Scientist: The target is orotate phosphoribosyltransferase from Bacillus anthracis, an enzyme of pyrimidine synthesis, and the binder is a 63-residue minibinder.

Target sequence: MKKEIASHLLEIGAVFLQPNDPFTWSSGMKSPIYCDNRLTLSYPKVRQTIAAGLEELIKEHFPTVEVIAGTATAGIAHAAWVSDRMDLPMCYVRSKAKGHGKGNQIEGKAEKGQKVVVVEDLISTGGSAITCVEALREAGCEVLGIVSIFTYELEAGKEKLEAANVASYSLSDYSALTEVAAEKGIIGQAETKKLQEWRKNPADEAWITA

Starting binder: RPLTPEERERRRLRRRYSYQFLDMWEMYQRAQRELDDEEDLKRVDEYFAYIYEMHKRIMKALQ

Computed backbone of the complex, before any changes:
């Protein structure tokens, strides 16, 4: 599953790897990777594979789930497809960008005591998904865990999810992506080393000359 | 060779600030995807550029 999803993401251009000619964002930050999983929405076979894979993760790890919650905005569509496949209620959770503590983060219905799984598209530090978990917990829900399409496998994310006491499983990950990219000839040994250095700390430019 | 207590504390601080920066990076990328207005996007880019420069200065001070 992990390599199959990674292969799809590379083939449709949802993920690009350019460690030797990095992307430079308008902020000045350089990145060897660009990831926009929203592109999967435009590829029916890919998003159907994703929905089936997320359903399988939920059935395997969280079989007592009662509600599927999408993290706004990128997780909503995937939560809809998963909840439809599983014949389960759905909700989604908005950011608390304004009006913190006003209590209107949950769209749809999530009731006290319900067992909820959160669907996210991408795990980087986990902050967005954890905000969703916290909102559902404040509503009285039992959040079983998080499922996602892809994770960067950042140590910061692992530690943050552990501190939040929430399990997380992804269909694919950075390790599978770099392996598939190497197998396809997209990157070589030198590029793989740069990508491994980037994952250790994306904010550190040391990977550029690795 | 084991780290001295001072080296261990410096590494702990570097990790903590690095994690805080990565959270802001995630928020920045989310804002870029969700905002439509060119002036708002320009301001978000400028704010994050400043945050990134300060992060690099903090990391250098803690090396």
């Amino acid at each position: 599953m992990k390599k199959e999803i990674a292969s799809h993401l590379l083939e449709i251009g949802a993920v690009f790897l350019q460690p030797n000619d990095p992307f430079t964002w308008s902020s000045g930050m350089k990145s060897p990777i660009y990831c926009d999983n929203r592109l999967t929405l435009s590829y029916p076979k890919v998003r159907q594979t994703i929905a089936a894979g997320l359903e399988e993760l939920i059935k395997e790890h969280f079989p007592t789930v009662e509600v599927i919650a999408g993290t706004a905005t990128a997780g909503i569509a995937h939560a809809a497809w998963v909840s439809d496949r599983m014949d389960l209620p759905m909700c989604y959770v908005r950011s608390k960008a304004k009006g913190h503590g006003k209590g209107n983060q949950i769209e749809g219905k999530a009731e006290k005591g319900q067992k909820v799984v959160v669907v996210e598209d991408l795990i980087s530090t986990g902050g967005s998904a954890i905000t969703c978990v916290e909102a559902l917990r404040e509503a009285g829900c039992e959040v079983l865990g998080i499922v996602s399409i892809f994770t960067y496998e950042l140590e910061a994310g692992k530690e943050k999810l552990e501190a939040a006491n929430v399990a997380s499983y992804s269909l694919s990950d950075y390790s599978a992506l770099t392996e598939v990219a190497a197998e396809k000839g997209i990157i070589g040994q030198a590029e793989t080393k740069k990508l491994q250095e980037w994952r250790k700390n994306p904010a550190d430019e040391a990977w550029i000359t690795a | 060779r084991p780290l001295t207590p001072e080296e261990r504390e410096r590494r702990r601080l570097r990790r903590r600030y690095s994690y805080q920066f990565l959270d802001m990076w995630e928020m920045y990328q989310r804002a870029q995807r969700e905002l439509d207005d060119e002036e708002d996007l320009k301001r978000v880019d400028e704010y994050f550029a400043y945050i990134y420069e300060m992060h690099k200065r903090i990391m250098k001070a803690l090396q």

Where does it sit?

Colleague: Its two helices lie across the target's W25 to R38 stretch, S124 to S128 segment, helix around E159, and W198 to E205 region. Every structure and binding outcome here is computed, not measured.

Scientist: In the binder, R15 forms a salt bridge with target E159, S18 grazes target N201, and R30 hydrogen-bonds to target S128. Do R15K, S18R and R30N leave binding unchanged?

Colleague: Yes, predicted binding is about the same, so the start remains the running best. K15 and N30 keep those interactions, which may explain it, and R18 rests against N201.

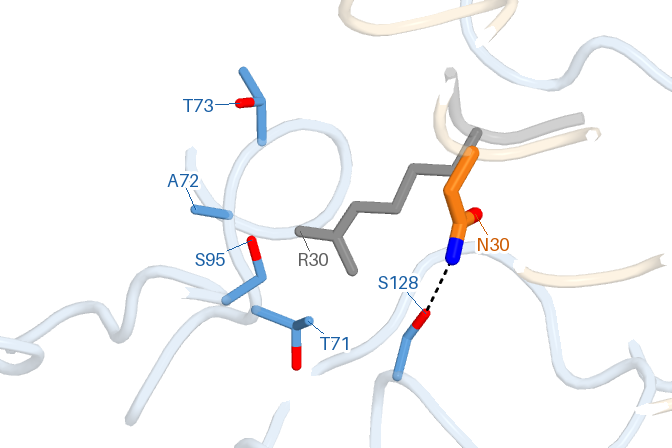
R30N near target A72, T73 and S128, with the old side chain gray, the new one orange and target residues blue. In every panel, a dashed line is a polar contact in that particular model; only those that persist from model to model count as bonds in the text.

Scientist: Binder Y19, D23 and R30 hydrogen-bond to target E159, T125 and S128 respectively, and D23 pairs with target K160. After Y19D, D23Y and R30I, does it bind more or less avidly?

Colleague: Less avidly, by prediction, with no reliable placement. Putting an acid beside E159 while removing the one beside K160 plausibly spoils the charge matching.

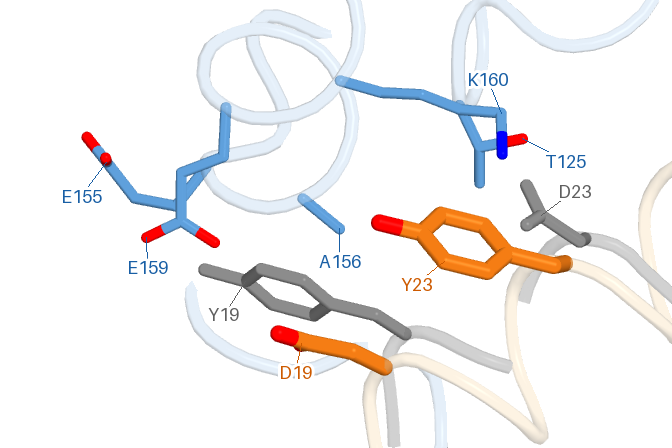
Y19D and D23Y near target T125, A156, E159 and K160.

Scientist: Say we make R33D and K60R. Binder R33 lies against the target's like-charged R38, and K60 has no stable contact. Gain, loss, or no real change?

Colleague: A predicted loss. An acid might seem to suit R38, but the binder's position becomes uncertain, so contacts cannot explain the result.

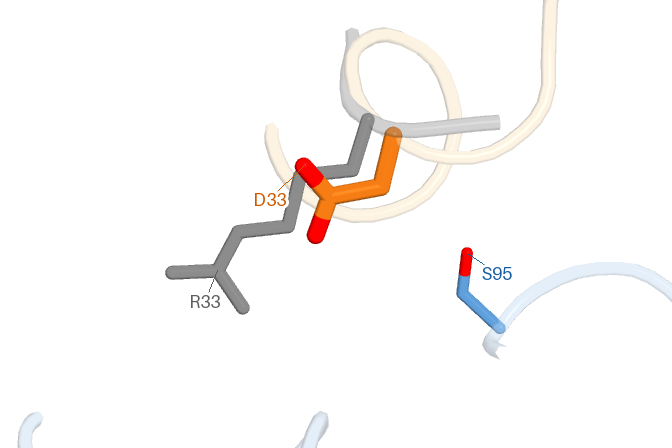
R33D near target S95, with the old binder laid onto the new pose.

Scientist: Binder E26 hydrogen-bonds to the target's S124, T125 and G127 backbone, while Y52 touches target M29 and E205. Do E26Y and Y52H leave binding unchanged?

Colleague: No, predicted binding goes down, and no clear arrangement emerges. That loop's hydroxyls and backbone amides probably suit a carboxylate better than a bulky ring, though Y52H may contribute.

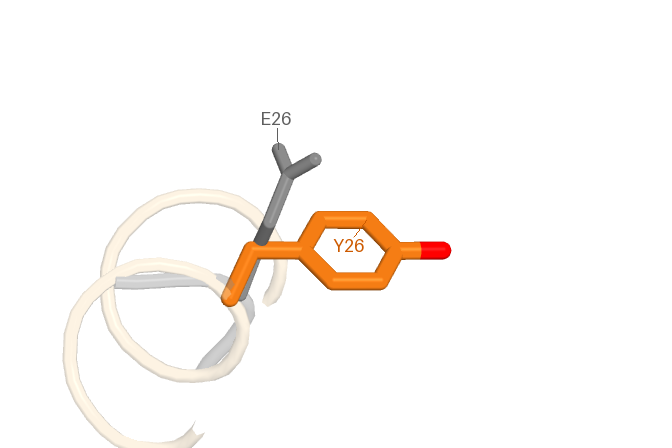
E26Y, with the old binder laid onto the new pose and no target residue close enough to draw.

Scientist: Besides E26 at that loop, binder W25 lies against target M29 and W198, and D45 hydrogen-bonds to target S26. After W25I, E26Q and D45S, is binding more or less avid?

Colleague: Less avid in the prediction, and the docking is uncertain. Losing the large ring or either charge could be responsible.

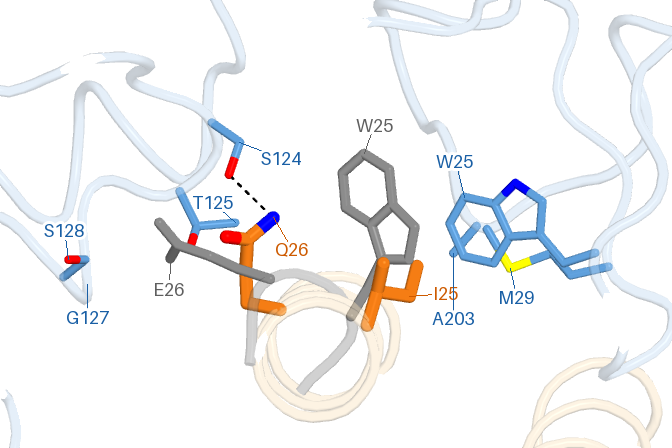
Binder E26Q and W25I near the target's W25, M29, T125 and S128.

Scientist: Say we make R15K alone, at the salt bridge to target E159. Gain, loss, or no real change?

Colleague: A slight predicted gain, making this the running best. Lysine keeps the same bridge, so the contacts offer no clear reason.

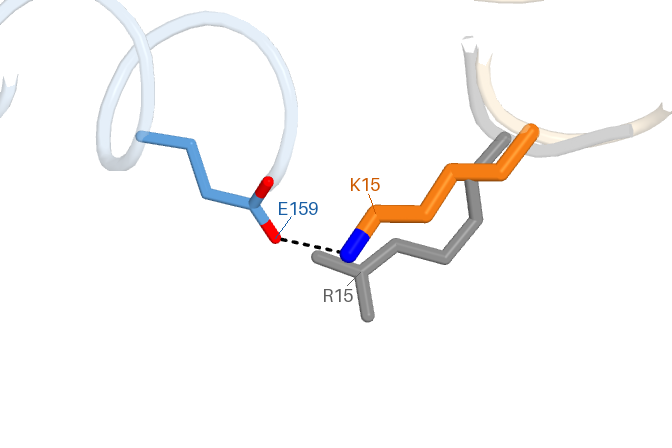
R15K beside target E159.

Scientist: Binder D45 touches and hydrogen-bonds to target S26. Does D45Q leave binding unchanged?

Colleague: No, modelled binding goes down. Q45 still touches S26 but loses the hydrogen bond, and binder L22 loses contact with target A203. The longer, neutral side chain may fit less well.

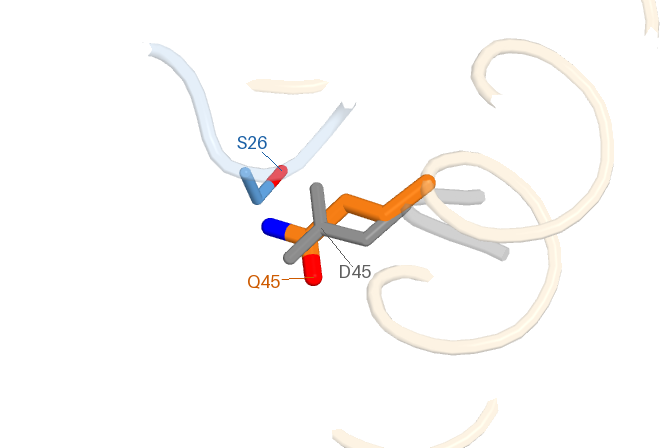
D45Q beside target S26.

Scientist: Binder F21 rests on target M29 and A203, E26 bonds to target T125, G127 and S128, and E34 grazes target A72, T73 and S95. More or less avid after F21D, E26N and E34H?

Colleague: Far less avid, as computed, with no dependable placement. Likely costs are a charge on a nonpolar patch and a shorter, neutral group at the loop.

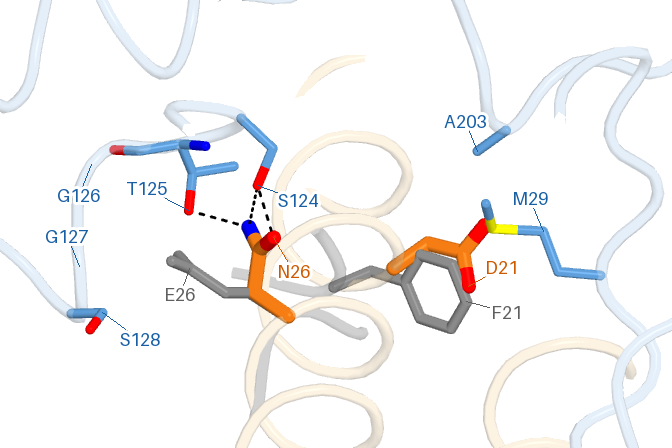
E26N and F21D near target M29, T125, G127, S128 and A203.

Scientist: Suppose we combine K15N, L22Y and E26Y, changing the residues that meet the target's E159, its P202 and A203, and its T125 loop, respectively. Gain, loss, or neither?

Colleague: A large predicted loss, without a settled position. Every variant replacing E26 has fared worse, suggesting it is an anchor, although none changes it alone.

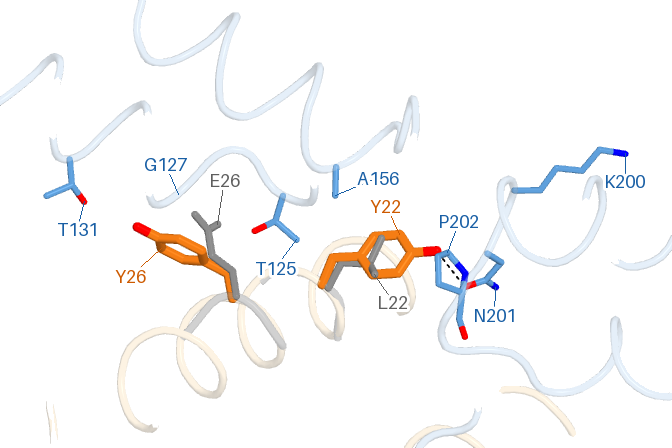
E26Y and L22Y near target T125, G127 and P202, with the old binder laid onto the new pose.

Scientist: Binder R33 still lies against target R38. Does R33F leave binding unchanged?

Colleague: Yes, essentially unchanged in the prediction, so it is not kept. F33 contacts target D36 and R38, and its backbone hydrogen-bonds to R38. Relieving the repulsion is apparently not enough.

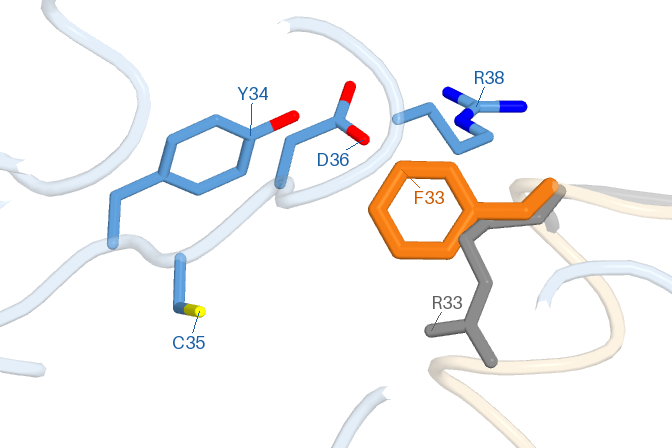
R33F near target Y34, C35, D36 and R38.

Scientist: Now pair R33F, beside target R38, with M27A, where the methionine has no lasting target contact. More or less avid?

Colleague: Less avid, as modelled. F33 meets target Y34, D36 and R38, but binder Y28 loses a hydrogen bond to target S26, and R30 stops resting on target S128. Since R33F alone is neutral, M27A seems unfavorable in this setting.

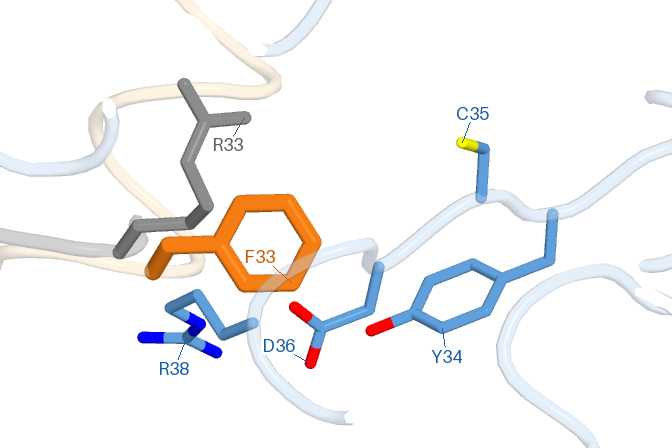
R33F beside target Y34, D36 and R38.

Scientist: Say we introduce E38P, H55N and Q63R. Of these binder residues, only H55 steadily touches the target, at A203. Gain, loss, or no real change?

Colleague: A slight computed gain, and all three join R15K in the running best. N55 hydrogen-bonds to the A203 backbone, R63 forms a salt bridge with target D204, and P38 has no stable contact. Either polar link could help.

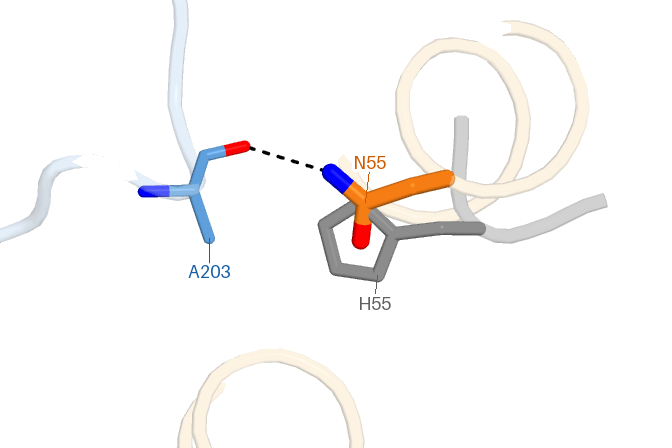
H55N beside target A203.

Scientist: On this running best, with binder R33 still against target R38, does R33F leave binding unchanged?

Colleague: Yes, predicted binding is about level, so R33 stays. F33 lies against target Y34, D36 and R38, but binder E26 loses its bond to the target's S128 backbone, perhaps offsetting any benefit.

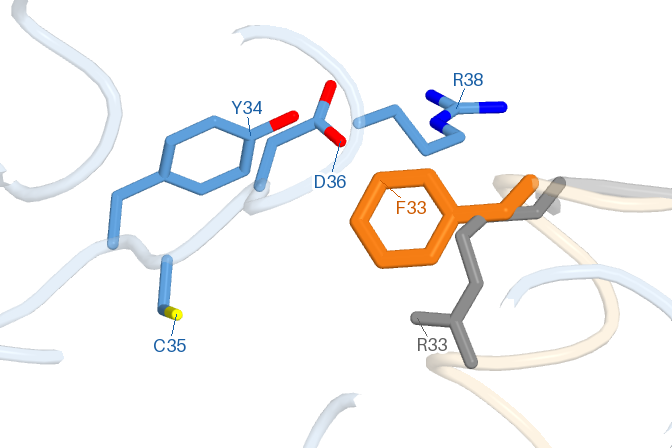
R33F with target Y34, C35, D36 and R38.

Scientist: Take R33F at target R38 together with D40E, where the aspartate has no regular target partner. More or less avid?

Colleague: More avid, by prediction, and both are carried forward. F33 makes the same contacts as in the previous variant, and E40 has no steady ones. The comparison points to D40E, at least alongside F33, but its contacts do not explain why.

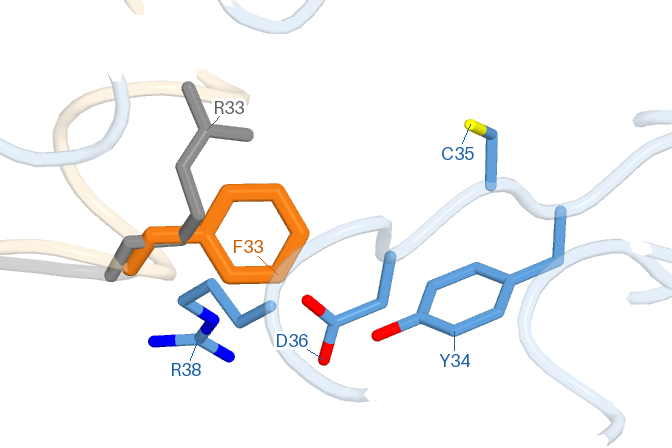
R33F next to target Y34, D36 and R38.

Scientist: Suppose we make R16I, M27A and R57A, all at binder positions without stable target contact. Gain, loss, or neither?

Colleague: A predicted gain, giving a new running best. The new residues also lack stable contacts, but binder D23 gains a hydrogen bond to target T125. The effect may be indirect, through charge or helix packing. M27A appeared in a losing variant earlier, so it cannot simply take the credit.

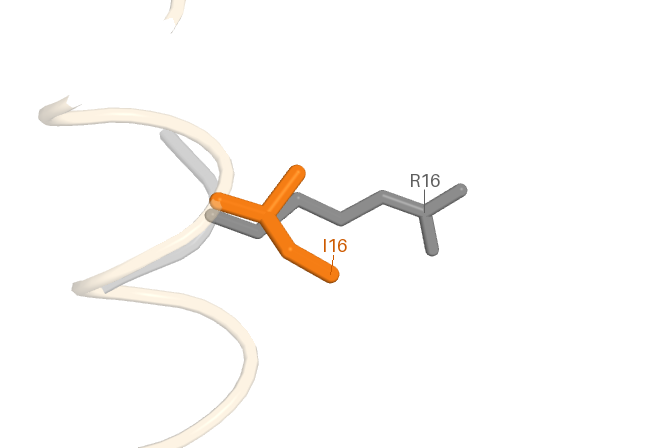
R16I, with no target residue near enough to draw.

Scientist: Binder Q32 rests on the target's W25, while A27 and Y50 have no steady target partners. Do A27P, Q32H and Y50A leave binding unchanged?

Colleague: No, computed binding goes down. H32 only brushes target S26, and the links from binder R14 to target D204 and binder D23 to target T125 disappear. Proline may distort the first helix, though it is not tested alone.

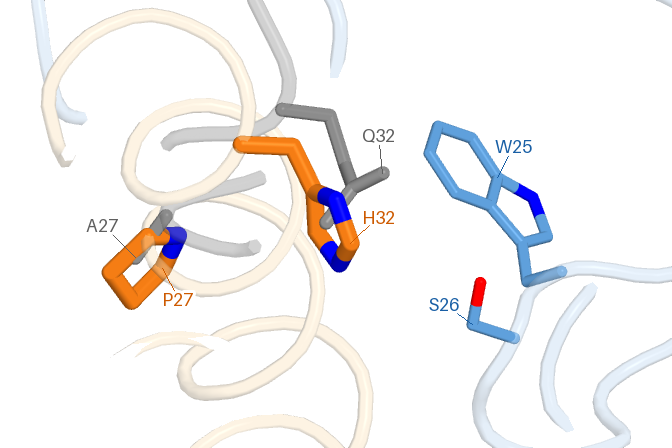
Q32H and A27P near target W25 and S26.

Scientist: Binder N55 bonds to the target's A203 backbone, while A27 and A57 lack lasting contacts. After the reversions A27M, N55H and A57R, is binding more or less avid?

Colleague: Far less avid, the prediction says. H55 keeps that bond, and M27 and R57 gain no stable contact. The R14 bridge to target D204 and the D23 bond to target T125 vanish again, but other contacts form, so the size of the drop is unexplained.

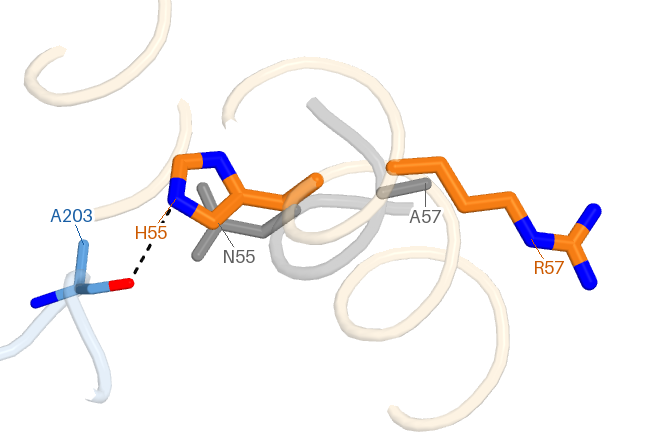
N55H and A57R, with target A203.

Scientist: Say we make D23H, D45S and Y52F. Binder D23 engages target T125 and K160, D45 touches target S26, and Y52 lies on target G28, M29 and E205, hydrogen-bonding to E205. Gain, loss, or no real change?

Colleague: A predicted loss. H23 still bonds to T125, S45 bonds to S26, and F52 keeps the packing. The K160 salt bridge and E205 hydrogen bond are gone, and either could account for it.

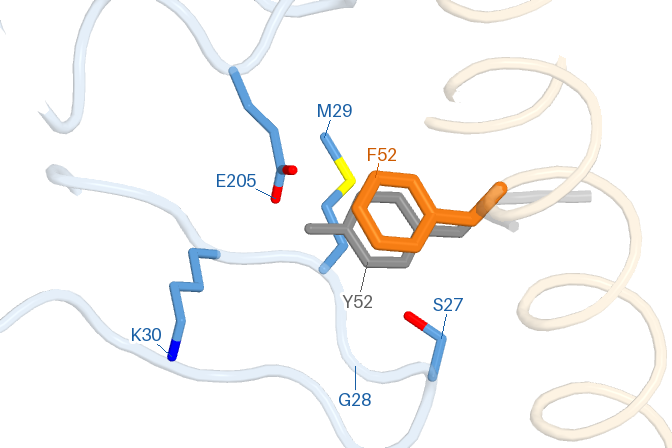
Y52F near target G28, M29 and E205.

Scientist: Which design is best overall?

Colleague: The one carrying R15K, R16I, M27A, R33F, E38P, D40E, H55N, R57A and Q63R. It is predicted to bind far better than the start, with moderate confidence in its interface.

Final binder: RPLTPEERERRRLRKIYSYQFLDMWEAYQRAQFELDDPEELKRVDEYFAYIYEMNKAIMKALR

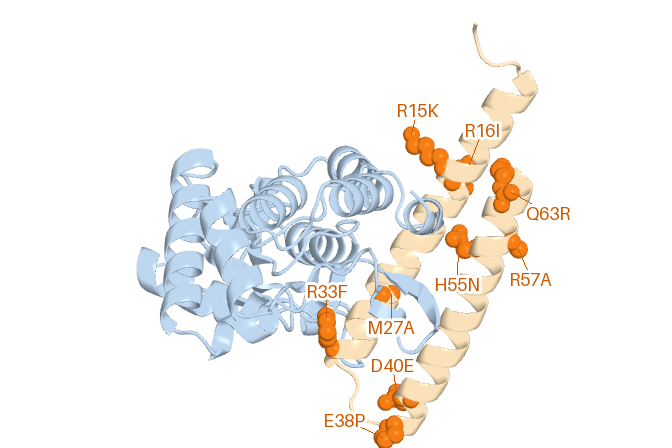
The final complex, with the target pale blue, the binder pale orange and side chains that differ from the start as orange spheres.

Scientist: What does this target want from a binder?

Colleague: The predictions favor glutamate at binder position 26 for the target's T125 to S128 segment, an acid at 23 for target K160, and a positive residue at 15 with tyrosine at 19 for target E159. They favor keeping binder F21, L22, W25, F48 and Y52 over the target's M29, W198, P202 and A203. Aspartate does better than glutamine at 45. The best design also has phenylalanine at 33, which is neutral alone, and asparagine at 55 against the target backbone.

They disfavor variants that replace E26, put acids at 19, 21 or 33, or place proline in the middle of the first helix, though that evidence comes from combined changes. The clearer predicted gains come when the central contacts stay intact and positions outside the interface change too.